Researcher: The target is a phosphomevalonate dehydratase small subunit-like domain-containing protein from Thermoprotei: MVIKYRIRTIVEGDVEGKGLVINQAVSFLGDLDPKNGVLLGKYLVKDLILFIPYGKGSTVGSYVIYGLKKYGNSPKAIVMSSADAVTITGCILADIPLFDGLPIEFFKKERMIERVRIKDNICEVFE

The starting binder is an antibody Fv: VH: QVQLQESGPGLVKPSETLSLTCSISGVSDEISLDSWIRQSPGKGLEWIGYILDDVFPNYNPSLKSRLTISVDTSKNQFSLKITSVTAADTAVYYCASLIIEGNEPVFYWGQGTPVTVSS VL: EIVLTQSPATLSVSPGGRASLSCRASQSIDDDLSWYQQKPGQAPRLVIYGDSNRATDISPRFSGSRSGTDFNLTISRMQSGDFAVYFCQQYYQNPLTFGQGTKLEIK

Modelled complex:
């Protein structure tokens, strides 16, 4: 079953891969270990399309996101309900594709998605 | 262990450019925000700005129009320039580095260098 | 910009006594607050980060706490090396800002 969502592009990039949906706001300073690529102490984010409802916390979090690129642990993209300034800045610095505009209901349940494709302001979710 | 040391002239004439250099050692491949902070006589500490690697500066809006922070990675140095200085720029100038080790920021400070703006 | 207001400006404490220093932020900054110690002629030295975590080699006599936007640094069993100026500093939002300092002096 495929569901198509219209999204807004903030940092460009066509991507396809597995998705990981996080059901809570992320404070990147503290919640993300960029050197090991671990989110929330348990998820390896490298090469995933990462769905986070929104980011929060210190502006230092933008440089933690940049660290994903520096250490070779970047996700393929980040997709949000509403992108915050920390995430926007970090993704620009790290050249990580960034999108928002997903309904908040999308993030109600933490889960893996076997296939996601993002192109032309459309996020296709195969689950 | 991270060490920082400031260098530069201790006396600058009004309307001229203040120019300082920080030598940094003991940093491996961690993420580093190379920073300048000053302390005026009888006043508190004021953040001037920082730069991520050699590319992304962020400046205190109160000083932004007169500031340049730059990095020379080949020499492990970063620098501060403040143009059109006045007596209000008289301070002790510190270089500092915010290094993100794991999920924790760790600040390392230089020893400080006094700069006087006077004719 | 986030204003940090420290009180008192000066605190007199006898050797062996206990000091409590206050820092109030003008808005929520979560736990993104550090405390620095500065002695005459020296650079600031990190004492506390993340409102309550002691920096490396800092005595357990130093402790930090938070209630909302009110932050406290407590120093027990004051020793001669603890008499200095203390600054709070927030790293939640640019521009980074410091409190004006509390001078901790011998009574």
């Amino acid at each position: 079953m495929v569901i198509k969502y219209r999204i807004r592009t903030i940092v460009e990039g066509d991507v396809e891969g597995k998705g990981l949906v996080i059901n809570q706001a992320v404070s990147f300073l503290g919640d993300l270990d960029p050197k090991n690529g671990v989110l929330l102490g348990k998820y390896l984010v490298k090469d995933l399309i990462l769905f986070i409802p929104y980011g929060k916390g210190s502006t230092v979090g933008s440089y933690v996101i940049y660290g994903l690129k520096k250490y070779g642990n970047s996700p393929k993209a980040i997709v949000m309900s509403s992108a915050d300034a920390v995430t926007i800045t970090g993704c620009i610095l790290a050249d990580i594709p960034l999108f928002d505009g997903l309904p908040i209901e999308f993030f109600k349940k933490e889960r893996m998605i076997e296939r996601v494709r993002i192109k032309d302001n459309i996020c296709e979710v195969f689950e | 262990q991270v060490q920082l040391q400031e260098s530069g002239p201790g006396l600058v004439k009004p309307s001229e450019t203040l120019s300082l250099t920080c030598s940094i050692s003991g940093v491996s491949d961690e993420i580093s925000l190379d920073s300048w902070i000053r302390q005026s006589p009888g006043k508190g500490l004021e953040w001037i700005g920082y730069i991520l690697d050699d590319v992304f500066p962020n400046y205190n809006p109160s000083l932004k129009s007169r500031l340049t922070i730059s990095v020379d990675t080949s020499k492990n140095q970063f620098s501060l320039k403040i143009t059109s200085v006045t007596a209000a720029d008289t301070a002790v100038y510190y270089c500092a580095s915010l290094i993100i080790e794991g999920n924790e920021p760790v600040f390392y400070w230089g020893q400080g260098t006094p700069v006087t703006v006077s004719s | 910009e986030i204003v940090l207001t420290q009180s008192p400006a000066t605190l007199s404490v006898s050797p062996g006594g206990r000091a409590s220093l206050s820092c109030r932020a003008s808005q929520s900054i979560d736990d993104d607050l550090s405390w620095y110690q500065q002695k005459p002629g020296q650079a600031p030295r990190l004492v506390i980060y993340g409102d309550s975590n002691r920096a490396t080699d800092i005595s357990p006599r130093f402790s930090g706490s938070r209630s909302g936007t009110d932050f406290n640094l407590t120093i027990s069993r004051m020793q001669s090396g603890d008499f200095a100026v203390y600054f709070c500093q927030q790293y939640y939002q640019n521009p980074l800002t410091f409190g004006q300092g509390t001078k901790l002096e011998i009574k």

What does the site look like?

Modeller: Target Y63, Y66, K70 and Y71 form a helical surface facing heavy CDR-H1 and CDR-H2. CDR-H3 meets the loop around target L29 to D33 and reaches V60, while light CDR-L3 lies along target G57 to T59. All structures and binding changes here come from computation, not measurement. Binder residues are marked heavy or light, and numbering is sequential along each chain.

Researcher: Do P to A at heavy position 105 and N to P at light position 94 weaken the interaction?

Modeller: No, it is predicted to be essentially unaffected, so the start remains the working design. Alanine rests against target L29 as proline does, suggesting the ring is dispensable. Light P94 gives up only glancing contacts with target T59 and Y63.

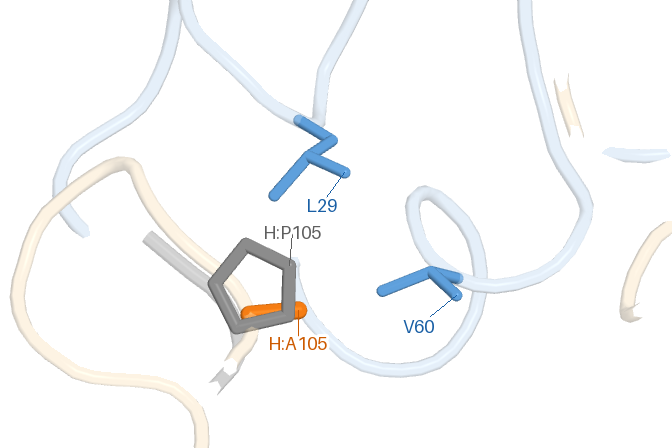
P to A at heavy position 105, with the old side chain gray, the new one orange, and target L29 and V60 blue. These views use one predicted model apiece and draw its polar contacts as dashes; the description keeps to bonds found in a majority of the models.

Researcher: Were the heavy chain to carry D to N at position 29, L to P at 33 and N to D at 103, how would it fare?

Modeller: Likely far worse than the working design. The original residues hydrogen-bond to target K70 and Y71, pack against Y63, and hydrogen-bond to the backbone of G30 and D33, respectively. The candidate cannot be placed reliably, so contacts cannot single out a cause.

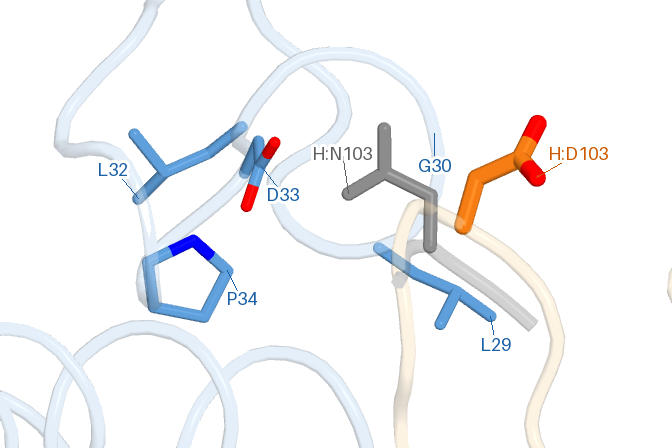
N to D at heavy position 103, beside target G30, L32 and D33.

Researcher: Predict the consequence of D to I at heavy position 53 and N to H at heavy 103.

Modeller: Probably much weaker engagement. Isoleucine cannot reproduce the aspartate's hydrogen bond to target Y66, and histidine may fit poorly against target G30 and D33. Without a dependable binding orientation, that is conjecture.

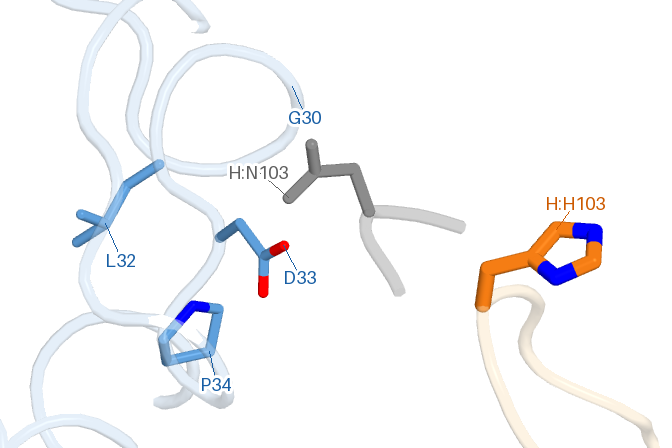
N to H at heavy position 103, overlaid on the earlier design's pose near target G30 and D33.

Researcher: Does binding survive E to W at heavy position 30 and L to W at heavy 33 intact?

Modeller: No, predicted binding weakens sharply, and no convincing complex emerges. The glutamate's salt bridge to target K35 becomes impossible, and tryptophan may be too bulky where leucine meets target Y63.

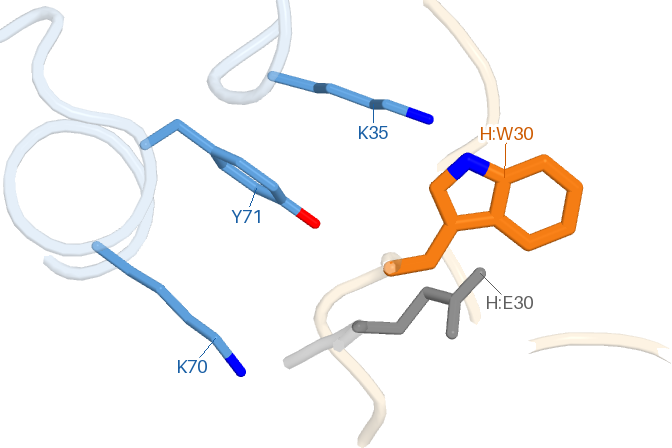
E to W at heavy position 30, with target K35, K70 and Y71.

Researcher: Do I to T at heavy position 31 and L to Y at heavy 33 weaken the interaction?

Modeller: Yes, greatly, in the prediction. Both original side chains are aliphatic and lie against the target helix, isoleucine at G67 and Y71, leucine at Y63. More polar replacements may suit it poorly, but their placement is too uncertain to tell.

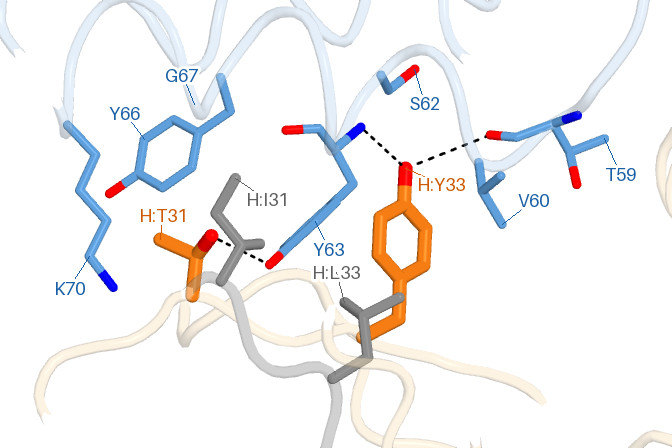
I to T at heavy position 31 and L to Y at heavy 33, near target V60, Y63 and G67.

Researcher: How would a candidate with P to T at heavy position 57 and N to T at heavy 103 fare?

Modeller: Likely better, and both swaps enter the working design. Heavy T103 still nestles against target G30 and D33 without asparagine's hydrogen bonds. Heavy position 57 makes no lasting contact either way, but nearby heavy V55 and F56 gain packing with target Y66 and Y63. Removing proline may let CDR-H2 settle, though neither swap is isolated.

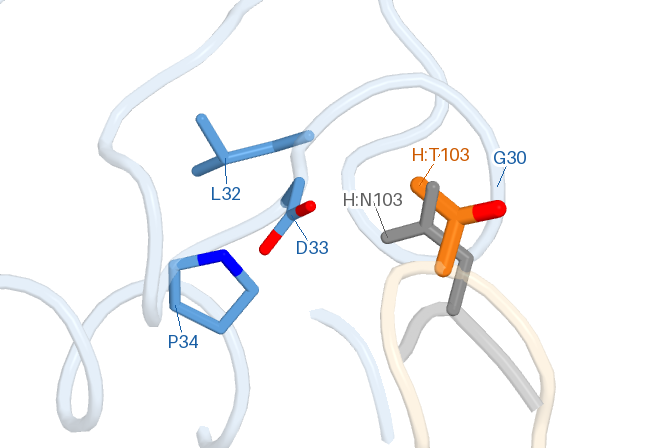
N to T at heavy position 103, beside target G30, D33 and P34.

Researcher: Predict what L to F at heavy position 33 and N to S at light 94 do to engagement.

Modeller: It probably becomes far weaker. Phenylalanine touches target V60 and Y63 as leucine does, and serine, like asparagine, only grazes target T59. However, heavy Y50 loses its hydrogen bond to target Y63 and heavy I31 leaves target G67, so the larger ring may displace its neighbours.

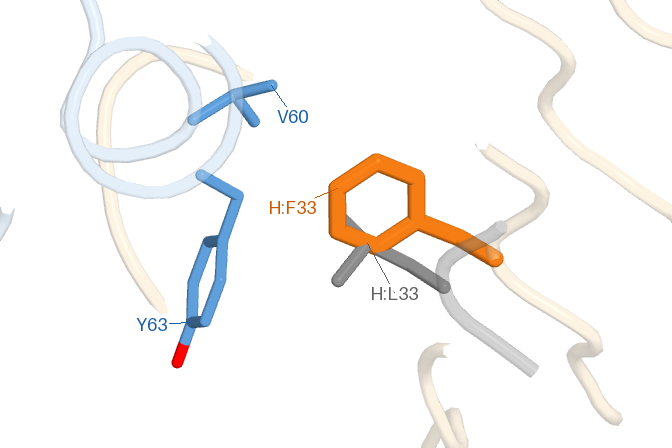
L to F at heavy position 33, with target V60 and Y63.

Researcher: Does binding come through P to R at heavy position 105 and D to E at light 32 intact?

Modeller: No, it is expected to weaken severely. Arginine keeps the contact with target L29 and adds hydrogen bonds to the backbone of L29 and L32. Glutamate retains the bond to target S58 and adds another. Heavy T103 loses touch with target G30, but the contacts don't explain so large a drop.

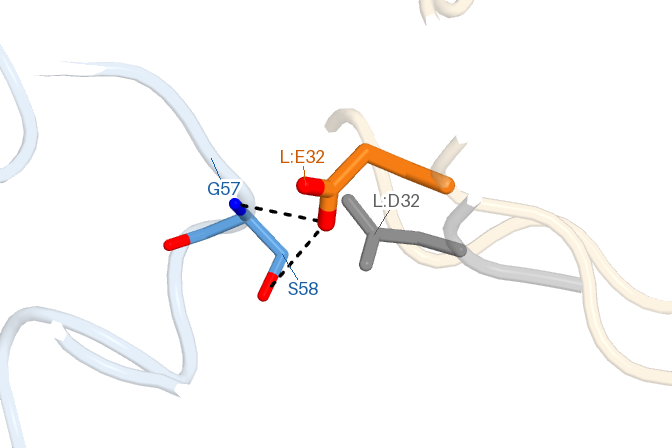
D to E at light position 32, beside target G57 and S58.

Researcher: Do I to E at heavy position 31 and D to N at heavy 53 weaken the interaction?

Modeller: Yes, the modelled interaction weakens. Glutamate trades isoleucine's packing at target P34 and G67 for contacts with Y63, Y66 and K70, perhaps at the cost of burying a charge. Neutral heavy N53 keeps the hydrogen bond to target Y66 but loses the salt bridge to K70.

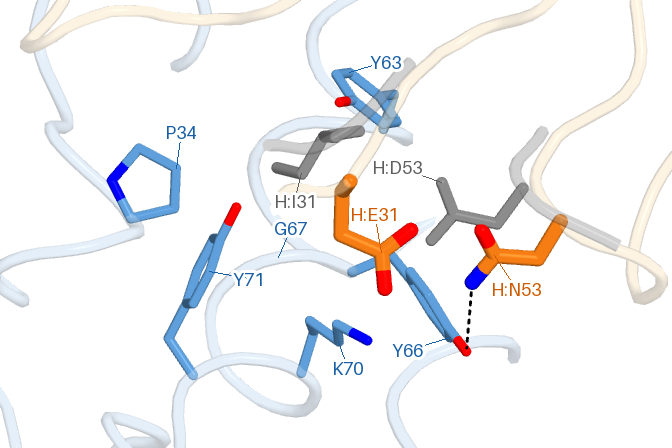
I to E at heavy position 31 and D to N at heavy 53, among target Y63, Y66, K70 and Y71.

Researcher: Were the binder to carry D to E at heavy position 53, D to V at light 32 and N to P at light 94, how would it fare?

Modeller: Likely better, so all three carry forward. The longer heavy E53 preserves the bonds to target Y66 and K70 and also packs along that lysine. Light V32 stays against target S58 without aspartate's hydrogen bond, and light P94 turns a glancing contact with target T59 into packing. A closer fit may explain the joint gain.

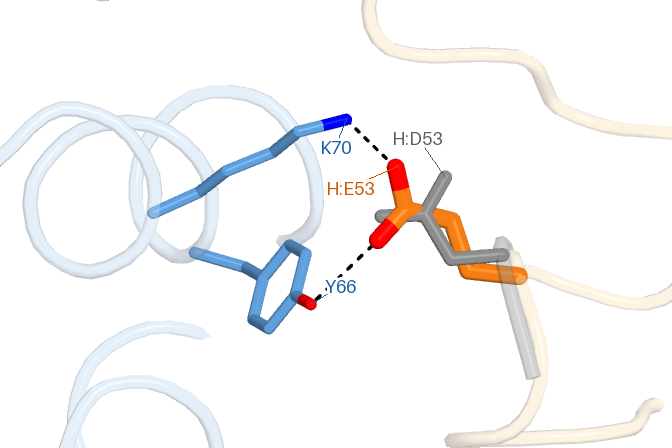
D to E at heavy position 53, with target Y66 and K70.

Researcher: Predict the consequence of L to V at heavy position 52 and L to W at light 96.

Modeller: Probably stronger engagement, and both join the working design. Valine keeps target Y63 but gives up Y66, which heavy F56 now contacts. Light W96 just brushes target V60, where leucine has no stable contact. Repacking may be responsible, though neither swap can take sole credit.

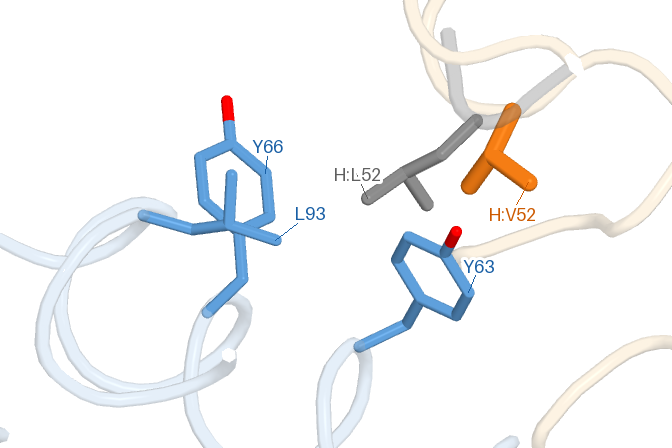
L to V at heavy position 52, near target Y63, Y66 and L93.

Researcher: Does binding survive E to F at heavy position 53 and D to L at light 30?

Modeller: Yes, predicted binding is about the same, and the working design stays. Phenylalanine loses the salt bridge but lies against target Y63, Y66 and K70, so aromatic packing may compensate. Light L30 forfeits a hydrogen bond to the target G57 backbone and only skims that loop.

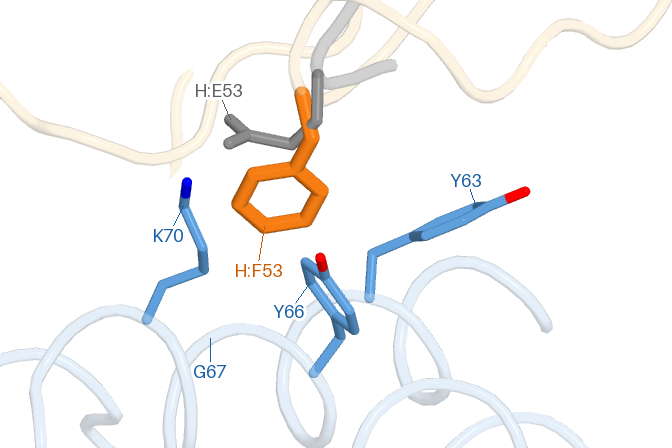
E to F at heavy position 53, with target Y63, Y66 and K70.

Researcher: Do I to T at heavy position 31, E to T at heavy 53 and P to N at light 94 weaken the interaction?

Modeller: Yes, the computed loss is large. Heavy T31 exchanges packing against target Y71 for Y66. Heavy T53 loses target K70 and scarcely reaches Y66, while light N94 loosens from target T59. These losses plausibly add up.

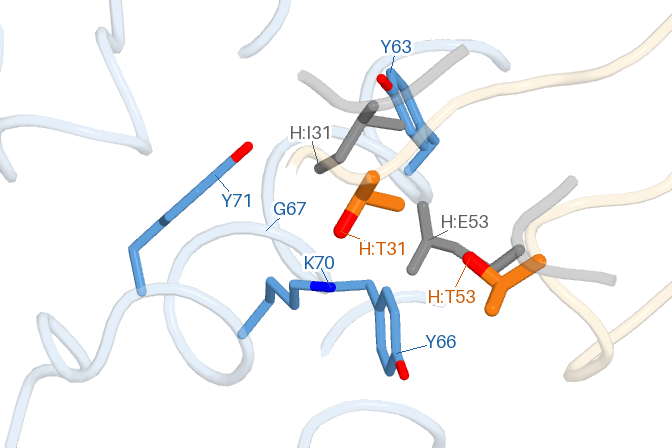
I to T at heavy position 31 and E to T at heavy 53, near target Y63, Y66, K70 and Y71.

Researcher: How would the binder fare with Y to M at heavy position 50 and V to A at heavy 52?

Modeller: Likely on par with the working design, which is retained. Methionine makes less contact with target Y63 than tyrosine does, while alanine still reaches it. New packing of light W96 against target V60 may offset the loss.

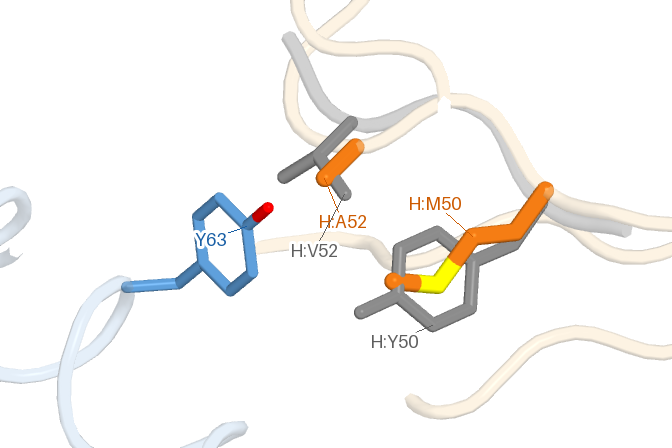
Y to M at heavy position 50 and V to A at heavy 52, beside target Y63.

Researcher: Which design comes out best overall?

Modeller: The one carrying heavy V52, E53, T57 and T103 with light V32, P94 and W96. It is predicted to bind far better than the start, with a confidently modelled interface: VH: QVQLQESGPGLVKPSETLSLTCSISGVSDEISLDSWIRQSPGKGLEWIGYIVEDVFTNYNPSLKSRLTISVDTSKNQFSLKITSVTAADTAVYYCASLIIEGTEPVFYWGQGTPVTVSS VL: EIVLTQSPATLSVSPGGRASLSCRASQSIDDVLSWYQQKPGQAPRLVIYGDSNRATDISPRFSGSRSGTDFNLTISRMQSGDFAVYFCQQYYQPPWTFGQGTKLEIK

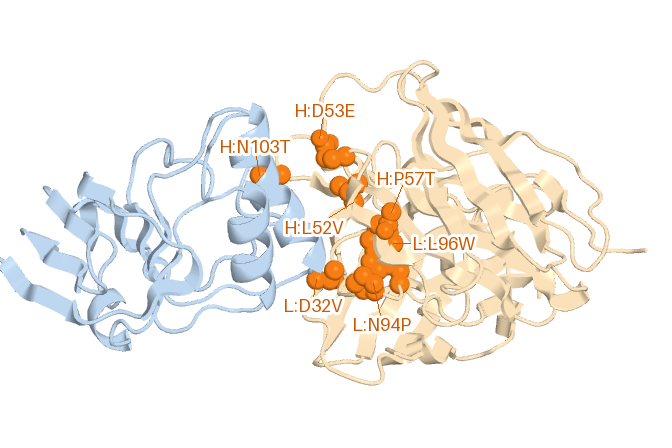
The final complex, with the target pale blue, the binder pale orange and side chains that differ from the start as orange spheres.

Researcher: What does this target want from a binder?

Modeller: The predictions favor hydrophobic cover for target V60, Y63, Y66 and Y71, from aliphatic heavy I31 and L33, a compact residue at heavy 52 and aromatic heavy F56. Heavy 53 appears to suit a side chain that packs against both target Y66 and K70, whether glutamate or phenylalanine, and acidic heavy D29 pairs with target K35. Small heavy T103 and P105 fit the loop at target L29 to D33, while light V32, Y91, Y92 and P94 line target G57 to T59.

They disfavor aromatics or proline at heavy 33, polar replacements at heavy 31, and the longer charged pair of heavy R105 and light E32. Each of those swaps comes with others, so individual blame is an inference. Overall, the predictions seem to favor close packing over extra hydrogen bonds.